Fitting an antibody Fv to a charged and nonpolar site on a helix-turn-helix protein

A surface that mixes charged and nonpolar side chains poses a chemical problem: a binder must cover the greasy parts without stripping water from charges it cannot pair. The target here, a helix-turn-helix transcriptional regulator from Ruminococcus, presents such a surface. None of these binders has been made or assayed, and all structures and outcomes are computed.

Target sequence: MPAKKITANDVISKRLRSIRAGNDITQAKIAKRLSMTQTAVSRWERQFGTMNAEQIVTYCKIIGANPEEIFAEYCRERSVRR

Starting Fv: VH: QVQLVQSGAEVKKPGSSVKVSCKASGGTLSKSVISWVRQAPGQGLEWMGWINPLVSYTNYAQKFQGRVIITADESSNTAYMELNSLKSEDTAVYYCAKTKAIYDDDDPLTFIGALDIWGQGTMVTVSS VL: DIVLTQTPLSLPVSLGDQASISCRSSQSLLDDDGDNLLHWYLQKPGQSPKLLIYKASNRESGVPDRFSGSGSGTDFTLKISRVEAEDLGVYFCSQKDEDGPLTFGAGTKLELK

Predicted structure:
Amino acid sequence: MPAKKITANDVISKRLRSIRAGNDITQAKIAKRLSMTQTAVSRWERQFGTMNAEQIVTYCKIIGANPEEIFAEYCRERSVRR
Amino acid sequence: QVQLVQSGAEVKKPGSSVKVSCKASGGTLSKSVISWVRQAPGQGLEWMGWINPLVSYTNYAQKFQGRVIITADESSNTAYMELNSLKSEDTAVYYCAKTKAIYDDDDPLTFIGALDIWGQGTMVTVSS
Amino acid sequence: DIVLTQTPLSLPVSLGDQASISCRSSQSLLDDDGDNLLHWYLQKPGQSPKLLIYKASNRESGVPDRFSGSGSGTDFTLKISRVEAEDLGVYFCSQKDEDGPLTFGAGTKLELK
């Protein structure tokens, strides 16, 4: 079923979940590692564009993602959608 | 080992604000999570909030939401707790305390919700 | 918020006695990793609290082995096998789950008879 409005955050959220799950990392484990709530970690994953640079670098390193690649992908997706 | 040294005692009027400092030595605040806990005279311990400076994350106890601001200054290795709109029931000793962490080399691997290092405490008296 | 109930509130002892302090939680403190997120502190008169036991049963570095913690889920116990003068003060339990506030028990005062 085509989504009526897919945002850059939606695309990145799917990619981040895939990388995290592929490395057997739970949001609860990230929350423990950063002394954050699991709700706050979930928000980062769903709303990538709200994170600052240090948050992006830190989150990506924990899940085994390259922050430069993820941010570049976000910028490309943002330029072609909203 | 890390030590936390707090600013000196303060006497305040109702409606004013106080800003307590907590300077770390023997370690860096950027790799630490700092909680603020207060203790009214003859009373127990009450958690106010914490900060993880690395990711600029703060979490405040609901009771203090809107009145407390917890910050950290990496360049001075100092955390701060500012409590606004002071009332007489805010009279207490205010502690900063570091959250226990398990490290992988020099980086924290996980945080355990225990407070392993405490500052000496700062008495704040709010006279009505 | 998770409520921690300590008993007794006051525990008179003689030096050399065994002491036992209870902390009961309103919700299970067992996390997904199998750890019990219950911690114990001692606050001596005029001093800051000092961590004794973390995750129910692990002694913090420098804490004598006469201190031991046990329990799981909602019921936890701190035991002192032979009380010494330096052990006198107020004992607090605490907990922190991932989404809620850090909370403390009301304290148990260990004092001489």

Numbering is sequential along each chain, and binder residues are labelled heavy or light. Initially, heavy CDR-H2 lies against target Leu34 to Met36, Ala40, Trp44 and Glu54, CDR-H3 meets Arg33 and Leu34, and the light chain reaches Lys32. Each step modifies the current lead, the best design so far.

The first step swaps heavy Leu54 to Asn in CDR-H2, where the leucine rests against target Glu54. The predicted verdict on binding is unfavorable. The variant has no reliable pose, so contacts cannot explain the decline, although a polar amide may be a poor substitute for nonpolar packing.

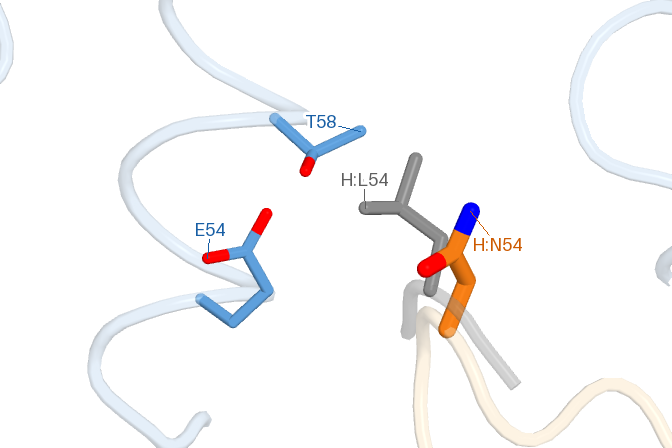
Heavy Leu54 to Asn beside target Glu54 and Thr58, with the old side chain gray, the new one orange and target residues blue. The close-ups each come from a single predicted structure, whose polar contacts are dashed; the text follows the consensus of the predictions, so the two can differ.

The second step combines heavy Thr110 to Asp, heavy Phe111 to Arg and light Asp99 to Leu. The threonine grazes target Arg33, the phenylalanine packs against Leu34, and the aspartate has no steady partner. Modelled binding weakens greatly, and the complex cannot be placed with confidence. A charge next to a leucine is a plausible liability, but no swap can be singled out.

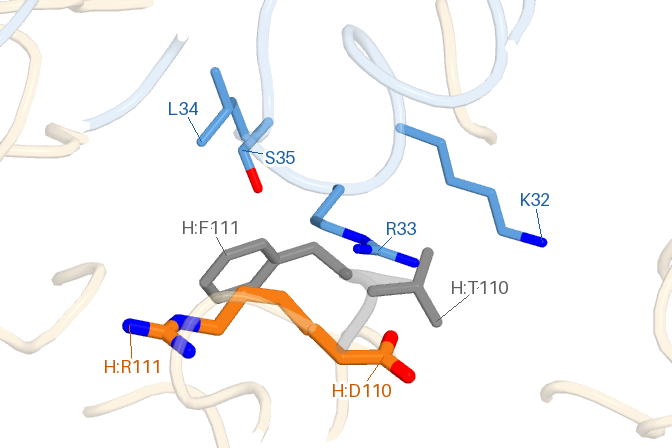
Heavy Phe111 to Arg and Thr110 to Asp, with target Lys32, Arg33, Leu34 and Ser35.

The third step makes heavy Val55 to Ile, heavy Pro108 to Trp and light Asp33 to Arg. The valine touches target Met36 and Trp44, the proline makes no lasting contact, and the aspartate brushes Lys32. The variant is predicted to bind better and becomes the current lead.

Heavy Ile55 now also reaches target Leu34, Gln55 and Thr58, with a backbone hydrogen bond to Gln55. Heavy Trp108 spreads over target Ile25, Lys29, Arg33 and Ile62, while light Arg33 sits near the like charge of Lys29. Heavy Asp104 and Asp106 gain salt bridges to that lysine, heavy Tyr57 hydrogen-bonds to target Thr37, and heavy Phe111 leaves Leu34. Broader packing and charge pairing probably both contribute, though this step cannot divide the credit.

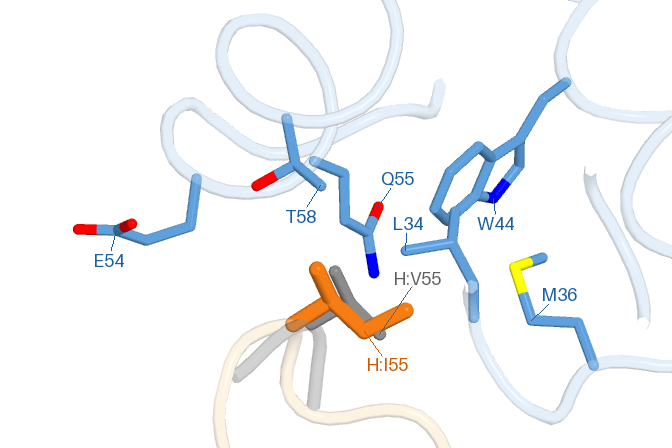
Heavy Val55 to Ile among target Leu34, Met36, Trp44, Gln55 and Thr58.

The fourth step swaps heavy Leu54 to Phe, at a point where the leucine only skims target Glu54 and Thr58. The change lowers predicted affinity. The ring packs against Glu54, but heavy Ile55 loses its packing on target Gln55, suggesting that bulk here disturbs the neighbor.

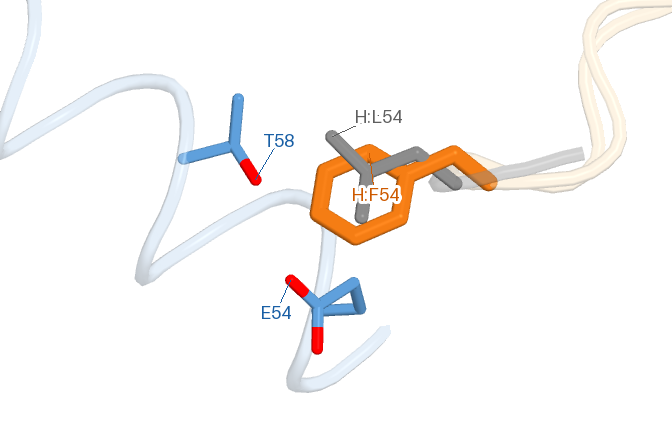
Heavy Leu54 to Phe near target Glu54 and Thr58.

The fifth step takes heavy Thr110 to Trp in CDR-H3, where the threonine now lies against target Lys32. Computed affinity declines from the current lead. The indole keeps that contact, and heavy Trp108 gains a hydrogen bond to the backbone of target Lys29. However, Trp108 loses target Ile25 and heavy Asp104 loses its salt bridge, so the large ring may shift the loop.

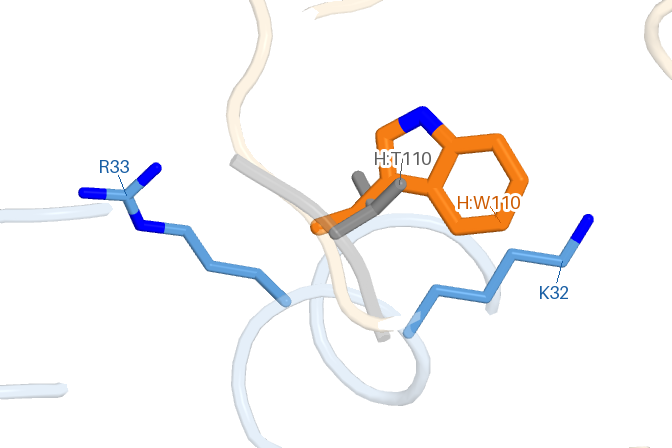
Heavy Thr110 to Trp beside target Lys32 and Arg33.

The sixth step combines heavy Leu54 to Phe, Ile55 to Leu and Tyr57 to Arg. The leucine lightly contacts target Glu54 and Thr58, the isoleucine occupies the patch around Met36 and Trp44, and the tyrosine covers Met36 and Ala40 while hydrogen-bonding to Thr37. The predicted verdict is strongly unfavorable, with no dependable pose. Phe54 is already costly alone, and altered branching at 55 or a charge at 57 may compound it.

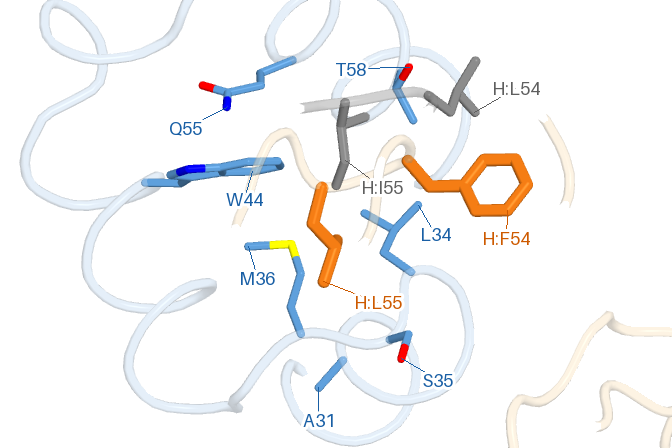
Heavy Ile55 to Leu and Leu54 to Phe, overlaid on the earlier design's pose, with target Leu34, Met36, Trp44, Gln55 and Thr58.

The seventh step makes heavy Asp106 to Asn, light Leu37 to Tyr and light Asp99 to Ser. Heavy Asp106 pairs with target Lys29, and the leucine grazes Lys32. In the current lead, light Asp99 hydrogen-bonds to the backbone of target Gln38 and Thr39 and to the Thr39 side chain. Binding is expected to weaken sharply, and no trustworthy arrangement emerges. Removing carboxylates with well-matched partners is a likely cause, although the tyrosine may share responsibility.

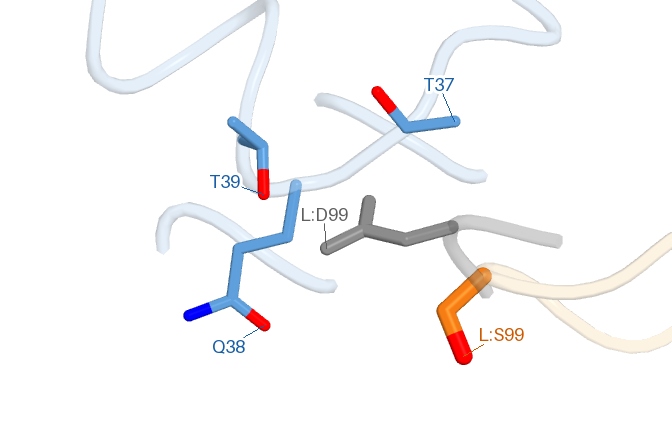
Light Asp99 to Ser beside target Thr37, Gln38 and Thr39.

The eighth step pairs heavy Leu54 to Val with heavy Trp108 to Pro. The leucine is in slight contact with target Glu54 and Thr58, while the tryptophan spans Ile25, Lys29, Arg33 and Ile62. Predicted binding is far worse than in the current lead, and the pose is uncertain. Proline gives up the ring's reach and restricts the backbone, but its effect is inseparable from that of the valine.

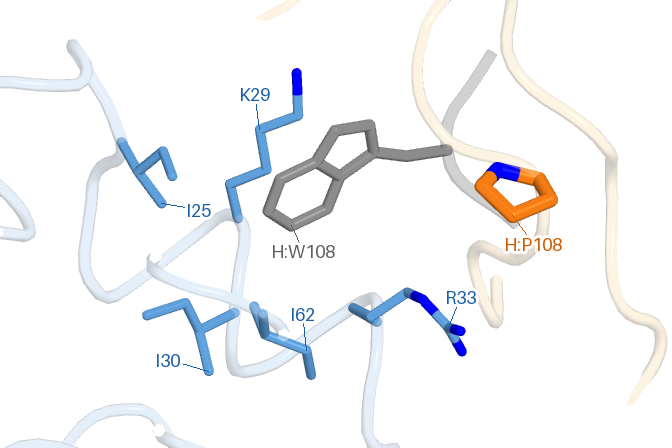
Heavy Trp108 to Pro, superimposed on the earlier design's pose, with target Ile25, Lys29, Arg33 and Ile62.

The ninth step swaps heavy Trp50 to Phe and light Asp99 to Leu. The tryptophan packs on target Ser35 and hydrogen-bonds to its backbone, and the aspartate engages Gln38 and Thr39. Predicted affinity falls steeply, leaving no convincing pose. Neither replacement side chain can form hydrogen bonds, which may explain the loss.

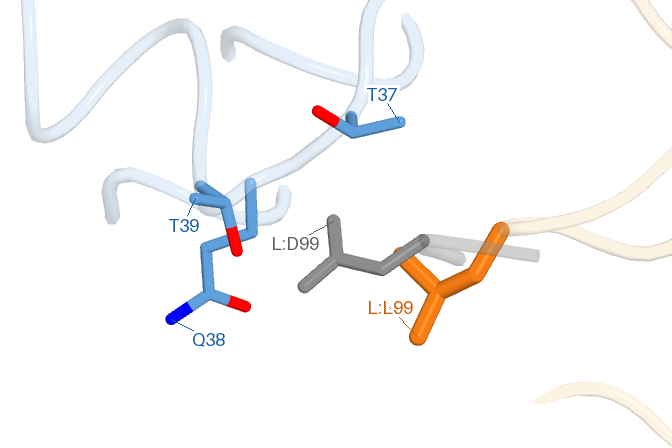
Light Asp99 to Leu near target Thr37, Gln38 and Thr39.

The tenth step returns heavy Ile55 to Val, shortening the residue that contacts target Leu34, Met36, Trp44, Gln55 and Thr58. Computed affinity drops below that of the current lead. Valine keeps the backbone hydrogen bond but no longer reaches Leu34 or Met36. This isolated swap suggests that the extra carbon of isoleucine supplies part of the third step's gain.

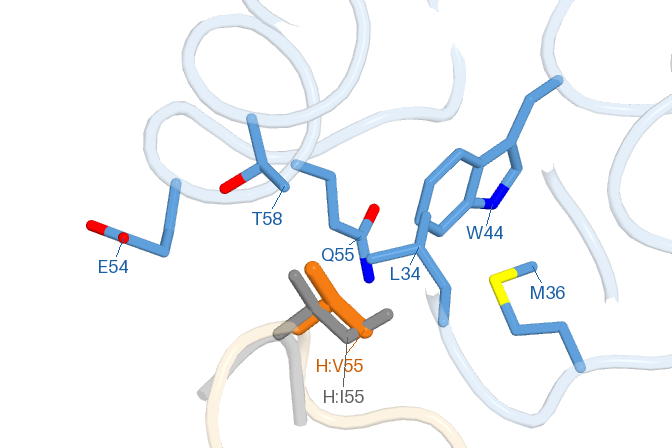
Heavy Ile55 to Val among target Leu34, Met36, Trp44, Gln55 and Thr58.

The eleventh step makes heavy Trp108 to Gln and heavy Thr110 to Asn. The tryptophan covers target Ile25, Lys29, Arg33 and Ile62, and the threonine touches Lys32. The predicted verdict is neutral, and the current lead stays. Gln108 retains only Arg33, while Asn110 keeps Lys32. Heavy Asp104 leaves target Lys29, and both it and heavy Asp106 form salt bridges with target Arg33. This pairing may offset the lost packing, so tryptophan appears replaceable in this setting.

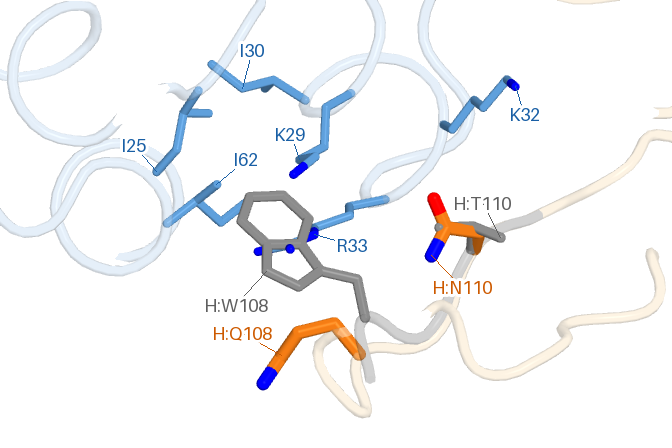
Heavy Trp108 to Gln and Thr110 to Asn, with target Ile25, Lys29, Lys32, Arg33 and Ile62.

The twelfth step combines heavy Leu109 to Arg and heavy Thr110 to Ile. The leucine just reaches target Arg33, and the threonine rests on Lys32. Binding is predicted to strengthen, and both swaps enter the current lead. Ile110 still packs against Lys32, while Arg109 lies near the like charge of target Arg33, so the contacts do not readily explain the gain. Isoleucine may suit the lysine's hydrocarbon stem without the bulk of tryptophan, but neither swap is examined alone.

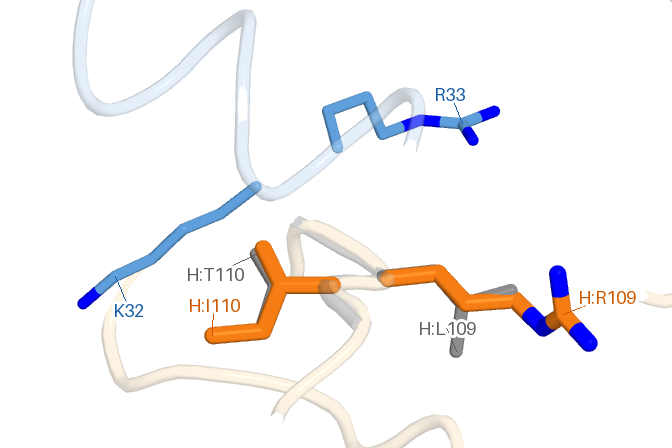
Heavy Thr110 to Ile and Leu109 to Arg beside target Lys32 and Arg33.

The thirteenth step applies heavy Ile55 to Val in this new background, where isoleucine packs against target Leu34, Met36, Trp44 and Thr58. The variant is predicted to bind less well than the current lead. Contact with Leu34 and Met36 again disappears while the backbone hydrogen bond to Gln55 survives, which points to incomplete filling of the patch.

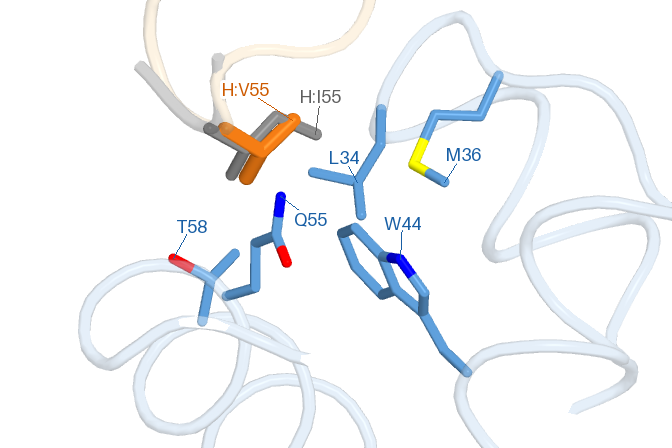
Heavy Ile55 to Val with target Leu34, Met36, Trp44, Gln55 and Thr58.

The fourteenth step swaps heavy Thr99 to Ile at the base of CDR-H3, where the threonine has no persistent target contact. The change raises predicted affinity and is carried forward. Isoleucine only brushes target Ser35, and heavy Trp50 stops packing against that serine. These contacts explain little, though better support for the loop is a possibility.

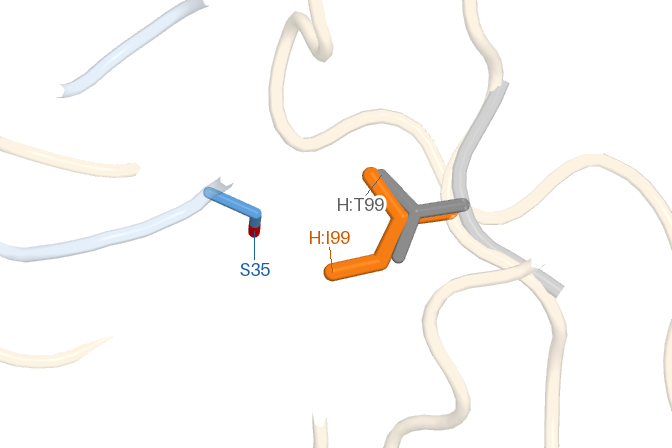
Heavy Thr99 to Ile near target Ser35.

The fifteenth step takes light Leu102 to Ile in CDR-L3, replacing a residue with no steady hold on the target. Computed affinity is essentially unchanged, and the current lead is retained. The isoleucine also stays clear of the target, although heavy Trp50 regains its packing on target Ser35. A conservative swap without direct contact plausibly matters little.

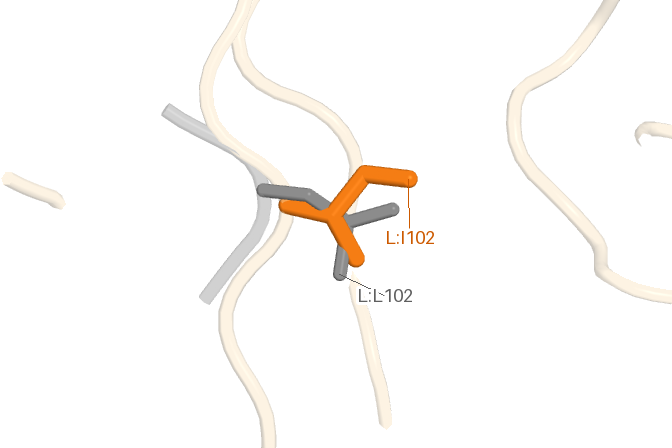
Light Leu102 to Ile, with no target residue close enough to be drawn.

The best design overall comes from the fourteenth step and carries heavy Ile55, Ile99, Trp108, Arg109 and Ile110 with light Arg33. Its interface is modelled with confidence, and it is predicted to bind far better than the starting Fv.

Final Fv: VH: QVQLVQSGAEVKKPGSSVKVSCKASGGTLSKSVISWVRQAPGQGLEWMGWINPLISYTNYAQKFQGRVIITADESSNTAYMELNSLKSEDTAVYYCAKIKAIYDDDDWRIFIGALDIWGQGTMVTVSS VL: DIVLTQTPLSLPVSLGDQASISCRSSQSLLDDRGDNLLHWYLQKPGQSPKLLIYKASNRESGVPDRFSGSGSGTDFTLKISRVEAEDLGVYFCSQKDEDGPLTFGAGTKLELK

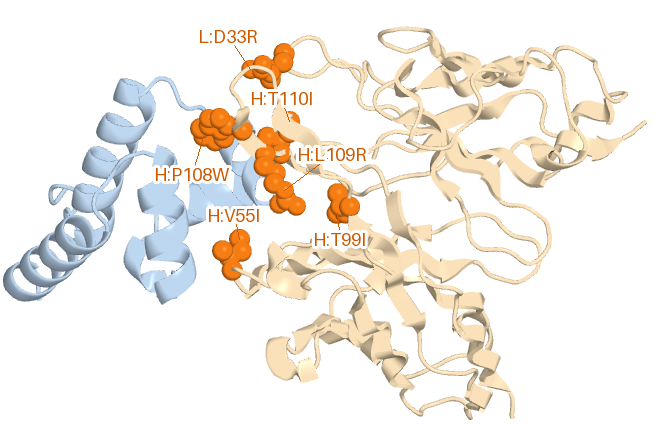
The whole final complex, with the target pale blue, the binder pale orange and side chains that differ from the start as orange spheres.

For this target, the predictions most clearly favor isoleucine over valine at heavy 55, filling the patch formed by target Leu34, Met36, Trp44, Gln55 and Thr58. They also favor leucine at heavy 54 and isoleucine at heavy 99. Heavy Trp108 covers target Ile25 and Ile62, though glutamine is tolerated alongside Asn110, and heavy Ile110 packs on target Lys32 in a favored combination with Arg109.

Around this packing, the modelled interface uses carboxylates: heavy Asp104 and Asp106 for target Lys29, light Asp31 and Asp32 for Lys32, and light Asp99 for the Gln38 and Thr39 backbone. Heavy Trp50, Asn52, Tyr57 and Phe111 also hydrogen-bond to the target's main chain. The evidence for these residues comes only from contacts or combined swaps. The predictions argue for preserving them, and against asparagine or phenylalanine at heavy 54, a shorter side chain at heavy 55, and tryptophan at heavy 110.